Interviewer: The target is an HMA domain-containing protein from Pseudobdellovibrionaceae: MKSVLIALTIFSSAAFAETTTFTVEGMHCSGCKHMISEKVCKNEKLTADIESCNVSITNMKKQTGKVVLVSKKDKKIDLAEAKKSISAAGEEYKVTKEETK

The starting antibody Fv, numbered sequentially along each chain, is: VH: DVQLQESGPSLVKPSQTLSLTCSVTGDFDVLSFWSWIRKFPGNRLEYMGYVDHEGETLYNPSLKSRISITRDTSKNQYYLDLNSVTTEDTATYYCANLEEFYWGQGTLVTVSA VL: DIVLTQSPATLSVTPGNSVSLSCRASQSIHDLLHWYQQKSHESPRLLIKYASTLESGIPSRFRGRGRGTRFRLSINSVETEDFGMYFCQQDMSPLITFGGGTKLEIK

Predicted complex (target, then binder):
């Protein structure tokens, strides 16, 4: 009687993705989302490392919004390039806060 | 997807307040502001204004003394109040999210004695 | 306010021919211009967004171009279903505005 017990150890490695949120001032119009998204979310220096890219307006009167970048698992987004891309969308866009979790 | 539906009276008497409701369903958590637009019988479109998710408003200056746009986030509803209407306010009224180009079906409001 | 001026006000065309509609902005709006078709008793139907991007489900005979202050909508080989009103809209400014419209009608 030959019984080989193969202990199947399933290692679930948690893939880590980072979420970076930029607070952006100068977002005074609905078109501002598009202008920033074109520069950031389609930037070839960034897209290889990005799982998701979301641009939103948080307060129209205060002209504030957010750029939320979620990295691919175990990837790092070039945050300096991301900030440069936001500024390149227009002179009025200024990053005032950056938080990575 | 996001769906918008206008509701309210189809007939309003002159000098009364026109009150409409926009009910929003679907996946709209990322959408920031909600607009009212009207189309007059001559096929002219007029942007009336918006309310954002923090309750801030912008109104067309031509309507500023008469218009109020408000929201109830617990019901996912957005409201238009237009005071002191005349027959010139007869139009088809739309709610919309112009960030992602979602439009309601529109509701015709006639102002008549 | 950003004023959008559409021309011509009315355009008569025989089906099968091509047309071009104009929208001019009172100041530069980059590519933040959108084109709608509206038929009687219907909501506006988005055709072109951001000056030149064809909306999903819109026939390829529709083409948008332009940047800054001058924009055009072209319809190659107009079909009978294309008759109706056409509007441009900008969202460069907080106050969104629409053009006065072009009526496309059968010749």
């Amino acid at each position: 009687m030959k019984s080989v017990l193969i202990a199947l150890t399933i290692f679930s490695s948690a893939a880590f993705a980072e979420t970076t949120t930029f607070t952006v001032e100068g977002m005074h119009c609905s078109g501002c989302k598009h202008m920033i998204s074109e520069k950031v979310c389609k930037n070839e220096k960034l897209t290889a490392d990005i799982e998701s890219c979301n641009v939103s307006i948080t307060n129209m009167k205060k002209q504030t919004g957010k750029v939320v970048l979620v990295s691919k698992k175990d990837k790092k987004i070039d945050l300096a390039e991301a900030k440069k891309s936001i500024s390149a969308a227009g002179e009025e866009y200024k990053v005032t806060k950056e938080e990575t979790k | 997807d996001v769906q918008l539906q206008e509701s309210g009276p189809s007939l309003v008497k002159p000098s009364q307040t026109l009150s409409l409701t926009c009910s929003v369903t679907g996946d709209f958590d990322v959408l920031s502001f909600w607009s009212w637009i009207r189309k007059f019988p001559g096929n002219r479109l007029e942007y009336m204004g918006y309310v954002d998710h923090e309750g801030e408003t912008l109104y067309n200056p031509s309507l500023k003394s008469r218009i109020s746009i408000t929201r109830d986030t617990s019901k996912n509803q957005y409201y238009l109040d237009l005071n002191s209407v005349t027959t010139e306010d007869t139009a088809t009224y739309y709610c919309a999210n112009l960030e992602e180009f979602y439009w309601g079906q529109g509701t015709l409001v006639t102002v008549s004695a | 306010d950003i004023v959008l001026t559409q021309s011509p006000a009315t355009l008569s065309v025989t089906p099968g021919n091509s047309v071009s509609l104009s929208c001019r902005a009172s100041q530069s709006i980059h590519d933040l211009l959108h084109w709608y078709q509206q038929k009687s008793h219907e909501s506006p139907r988005l055709l072109i967004k951001y000056a030149s991007t064809l909306e999903s489900g819109i026939p390829s005979r529709f083409r948008g171009r332009g940047r800054g202050t001058r924009f055009r909508l072209s319809i190659n080989s107009v079909e009978t279903e294309d008759f109706g009103m056409y509007f441009c809209q900008q969202d460069m400014s907080p106050l969104i505005t629409f053009g006065g419209g072009t009526k496309l009608e059968i010749k």

What is the site like?

Designer: It spans the target's helical residues S30, G31, K33, H34 and M35, a strand from S56 to N59, and loop residues including H28, M60 and K61. All structures and binding effects here are computed, and none is measured.

Interviewer: VH V30, in CDR-H1, grazes target N54 and S56. Rate V to L at position 30: is it predicted to help, hurt or be neutral?

Designer: Neutral. L30 only brushes target K33 and N54, probably too peripheral for extra bulk to matter. We keep V30.

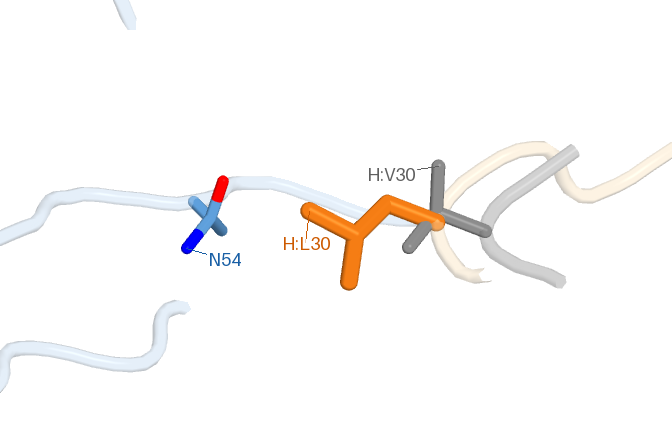
VH V to L at position 30 near target N54, with old side chains gray, new ones orange and target residues blue. Only one of the repeated predictions is pictured each time, with dashes for its possible hydrogen bonds; the text follows the consensus of the predictions, so the two can differ.

Interviewer: VH E54, in CDR-H2, packs against and hydrogen-bonds to target N59. With E to F at position 54, does the modelled hold differ?

Designer: Not really, so E54 stays. F54 merely skims target T58, and several hydrogen bonds disappear. The contacts don't explain why that costs so little.

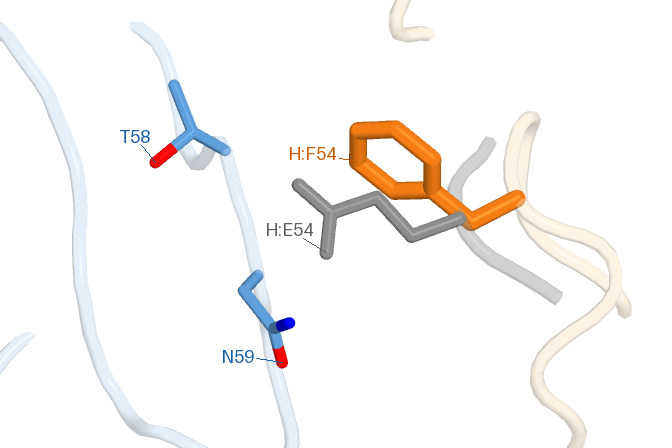
VH E to F at position 54, with target T58 and N59.

Interviewer: VH S32 hydrogen-bonds to target I57's backbone, VH F33 touches target S30, and VL P94 touches target H28. Is predicted binding better or worse with VH S to E at position 32, VH F to N at 33 and VL P to I at 94?

Designer: Worse, most likely. No reliable pose emerges, and no single change can be blamed.

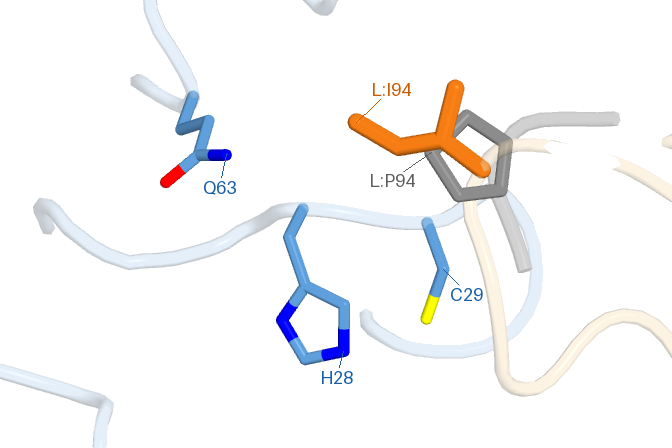
VL P to I at position 94, with target H28, C29 and Q63.

Interviewer: VH E99, in CDR-H3, forms a salt bridge with target K33. Are VH E to D at position 99, VH F to G at 33 and VL P to L at 94 together expected to increase affinity?

Designer: No, a large decrease is expected, and the pose is uncertain. Losing a ring and shortening the acid may both contribute.

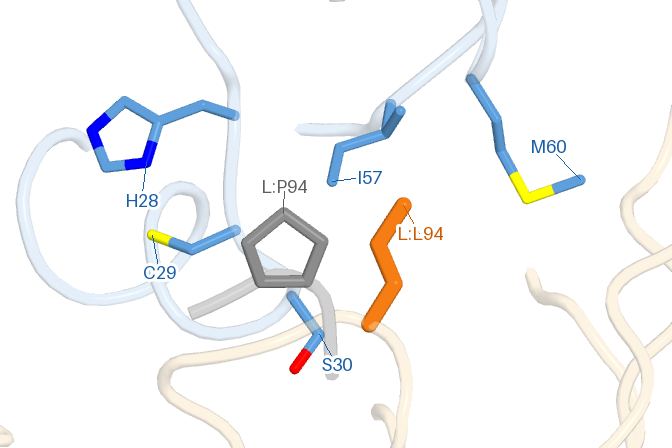
VL P to L at position 94, with target H28, C29, S30, I57 and M60.

Interviewer: VL Y50, in CDR-L2, lies against target H34. Is Y to T at position 50 a predicted upgrade?

Designer: No, a downgrade, without a dependable pose. Threonine is probably too short to replace that ring-to-ring contact.

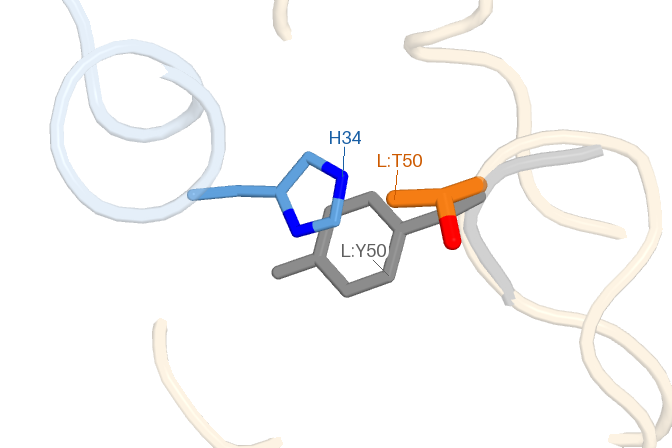
VL Y to T at position 50, overlaid on the earlier pose beside target H34.

Interviewer: In CDR-L1, VL D31 grazes target H34, and VL L32 packs against target G31, H34 and M35. After VL D to G at position 31, L to Y at 32 and P to L at 94, does the modelled binder attach better?

Designer: No, less well, and its placement is unclear. Tyrosine might crowd the helix, but this variant can't isolate that.

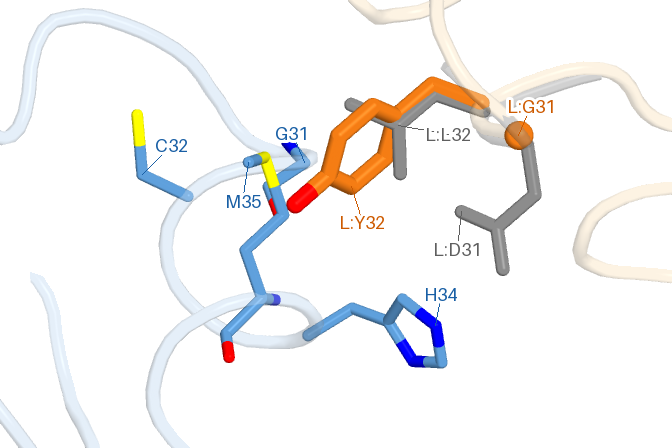
VL L to Y at position 32 and D to G at 31, overlaid on the earlier pose beside target G31, C32, H34 and M35.

Interviewer: Take that helix-facing leucine alone. How does the prediction rate VL L to Q at position 32?

Designer: It hurts, leaving no trustworthy pose. A polar amide probably suits the patch around target G31 and M35 poorly.

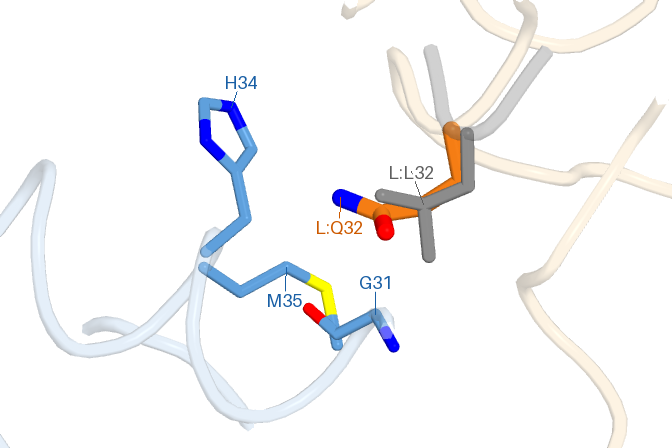
VL L to Q at position 32, with target G31, H34 and M35.

Interviewer: VH L31, in CDR-H1, makes no steady contact. Does L to Y at position 31 alter the predicted hold?

Designer: Yes, it holds on better and becomes the best design so far. Y31 lies on target S56 and T58, whose small side chains probably leave room for a flat ring. VH T57 gains a backbone hydrogen bond to target K61, while VH S32 and D52 lose their bonds to the target backbone.

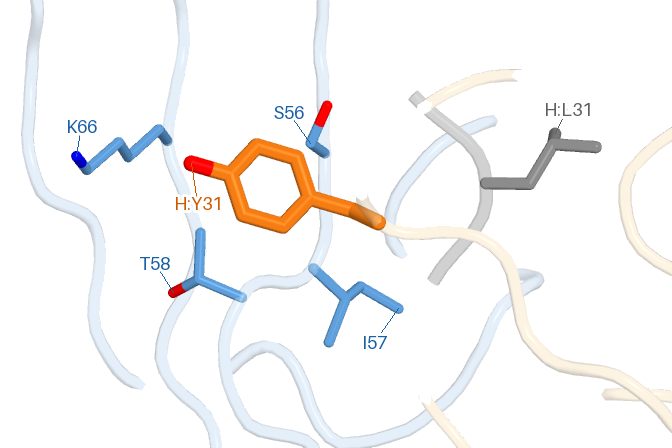
VH L to Y at position 31, with target S56, I57, T58 and K66.

Interviewer: VH F33 now rests on target I57 and M60. Does F to Q at position 33 make computed binding better or worse?

Designer: Worse, most likely. Q33 scarcely reaches M60, suggesting that this hydrophobic pair needs a broad nonpolar face.

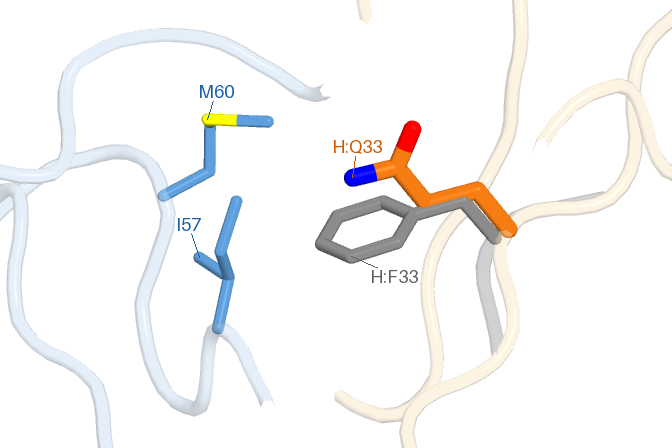
VH F to Q at position 33, with target I57 and M60.

Interviewer: VH D29 grazes target N54 and S56, and VL S93 grazes target C29. Combine VH D to Y at position 29 and F to I at 33 with VL D to G at 31 and S to A at 93. Is higher affinity expected?

Designer: No, much lower. VH Y29 packs on target N54 and S56 and hydrogen-bonds to N54, but VH I33 keeps only M60, and VL G31 has no steady contact. The losses may outweigh the gains, though the changes can't be separated.

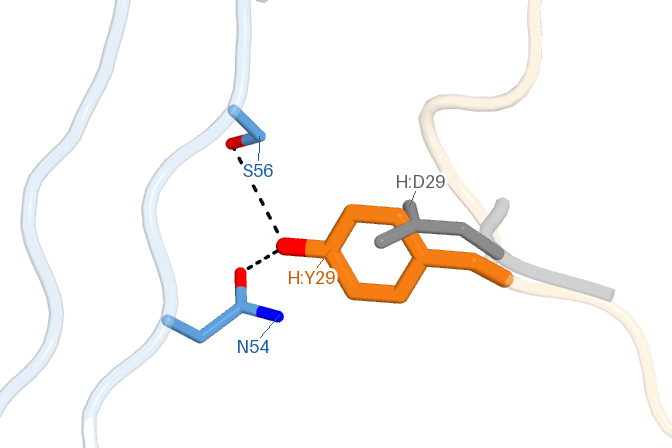
VH D to Y at position 29, with target N54 and S56.

Interviewer: VL S93, in CDR-L3, has only that faint contact with target C29. Is S to P at position 93 a predicted upgrade on the best design so far?

Designer: No, a large downgrade, with no reliable pose. A second proline beside VL P94 may distort the loop.

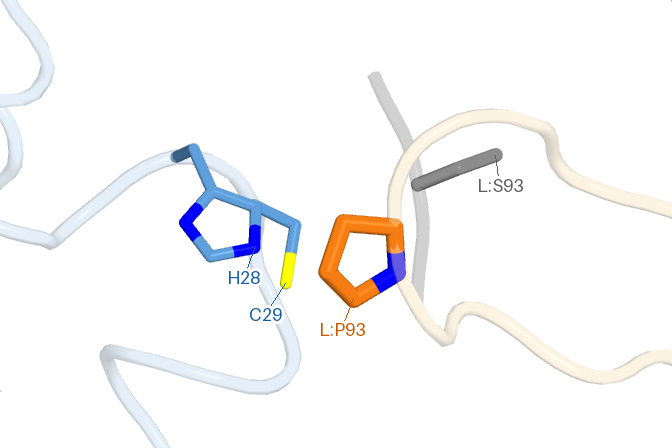
VL S to P at position 93, with target H28 and C29.

Interviewer: VH Y31 covers target S56 and T58. After Y to R at position 31, does the binder attach better in the model?

Designer: No, less well. R31 hydrogen-bonds to S56 but loses the packing, which apparently matters more.

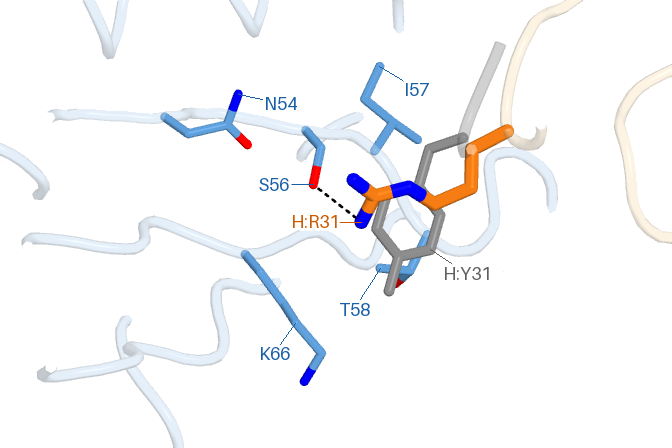
VH Y to R at position 31, with target N54, S56, I57, T58 and K66.

Interviewer: VL L32 still touches target G31, H34 and M35. Is L to P at position 32 predicted to help, hurt or be neutral?

Designer: Hurt. P32 reaches only G31. With the glutamine result, this suggests the position needs both length and nonpolar character.

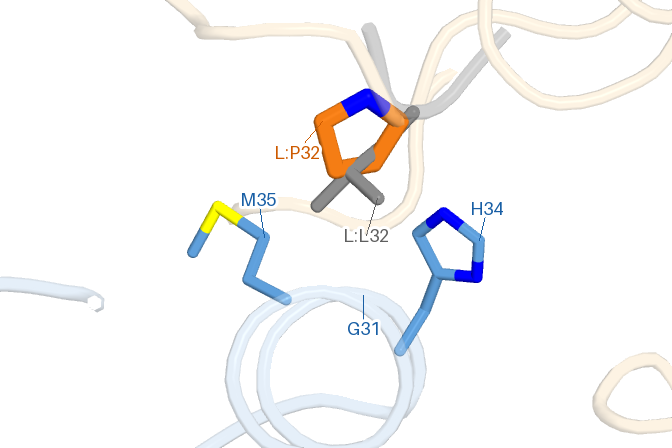
VL L to P at position 32, with target G31, H34 and M35.

Interviewer: Back to VH F33, against target I57 and M60. With F to Y at position 33, is the computed hold any different?

Designer: Yes, it holds on better, giving the best design so far. Y33 keeps the packing and hydrogen-bonds to the backbone of both residues, so its hydroxyl probably satisfies exposed backbone groups. VH E100 also gains a salt bridge with target K33.

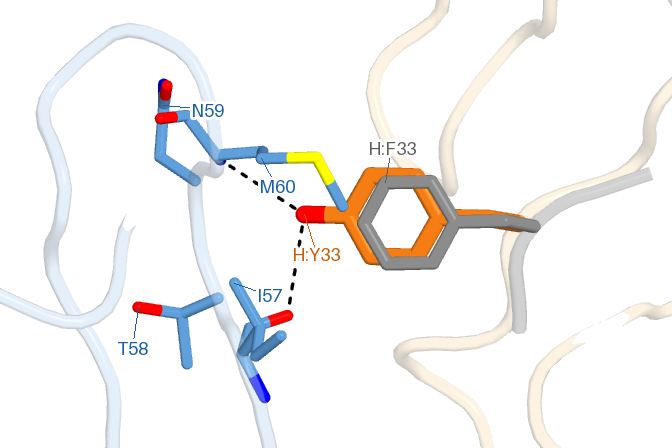
VH F to Y at position 33, with target I57, T58, N59 and M60.

Interviewer: VH L58 grazes target K61, VH E99 pairs with target K33, and VL D91 hydrogen-bonds to target S30 and G31. Is predicted binding better or worse with VH L to Y at position 58, VH E to M at 99 and VL D to S at 91?

Designer: Better, most likely, and all three carry forward. VH M99 packs on target S30 and I57, VL S91 keeps the backbone bond to G31, and VH Y58 has no steady contact. With VH E100 available for K33, position 99 may be free to add nonpolar packing, but the credit is shared.

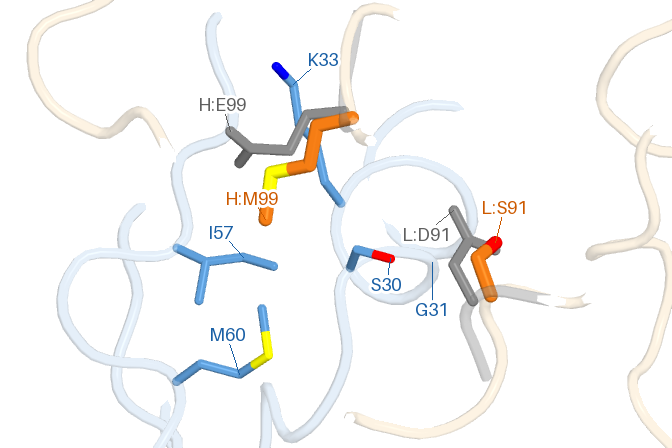
VL D to S at position 91 and VH E to M at 99, with target S30, G31, K33, I57 and M60.

Interviewer: VH E56 touches target K61, and VL H30 touches target M35. VL M92 grazes target H28 and C29, and VL I96 grazes target S30. Should we expect higher affinity from VH E to D at position 56 plus VL H to Y at 30, M to R at 92 and I to P at 96?

Designer: Yes, an increase is expected, so we keep all four. VH D56 hydrogen-bonds to target N59, VL Y30 stays on M35, VL R92 forms a salt bridge with target E92, and VL P96 makes no steady contact. The new polar pairings plausibly help, though none is isolated.

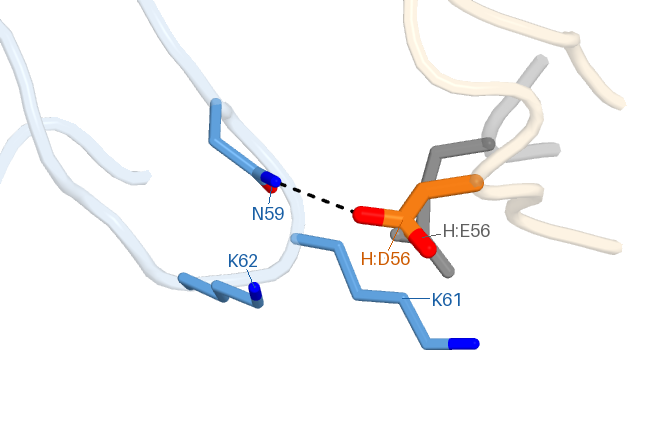
VH E to D at position 56, with target N59, K61 and K62.

Interviewer: VH Y31 now packs on target S56, T58 and K66, and hydrogen-bonds to K66. Is Y to W at position 31 a predicted upgrade?

Designer: No, a downgrade. W31 still covers S56 and T58 but loses K66. Tyrosine seems to supply both a ring and a well-placed hydroxyl.

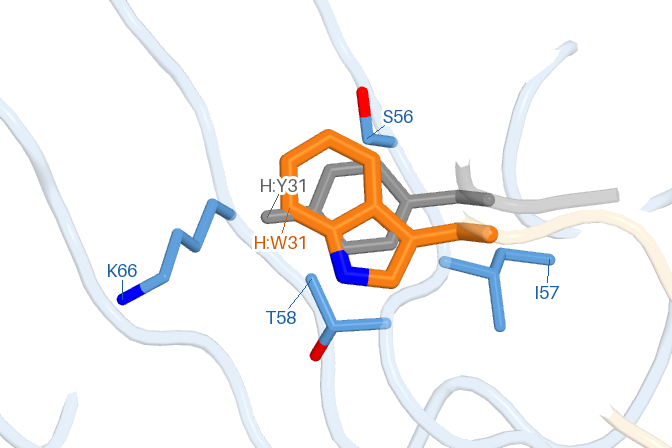
VH Y to W at position 31, with target S56, I57, T58 and K66.

Interviewer: Which design is best overall?

Designer: The variant that adds VL R92 and its three companion changes. It is predicted to bind far better than the start, with a confidently modelled interface: VH: DVQLQESGPSLVKPSQTLSLTCSVTGDFDVYSYWSWIRKFPGNRLEYMGYVDHEGDTYYNPSLKSRISITRDTSKNQYYLDLNSVTTEDTATYYCANLMEFYWGQGTLVTVSA VL: DIVLTQSPATLSVTPGNSVSLSCRASQSIYDLLHWYQQKSHESPRLLIKYASTLESGIPSRFRGRGRGTRFRLSINSVETEDFGMYFCQQSRSPLPTFGGGTKLEIK

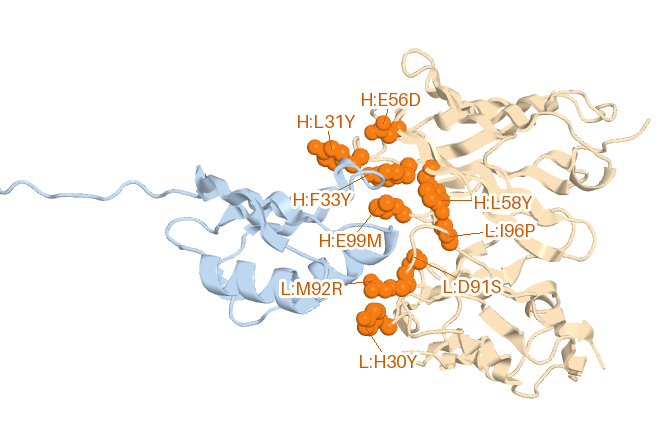
The final complex, with the target pale blue, the binder pale orange and side chains differing from the start as orange spheres.

Interviewer: What does this target want from a binder?

Designer: The predictions favor tyrosines at VH 31 and 33, combining packing with hydrogen bonds along the target's strand and adjoining loop. On the helix, they favor nonpolar VL L32 and aromatic VL Y50.

With less certainty, since these arise alongside other changes, they favor nonpolar VH M99 against target I57, acidic VH D56 by target N59, and opposite charges facing target K33 and E92, supplied by VH E100 and VL R92.

They disfavor trading ring packing for flexible polar side chains at VH 31 or 33, tryptophan at VH 31, glutamine or proline at VL 32, threonine at VL 50, and proline at VL 93.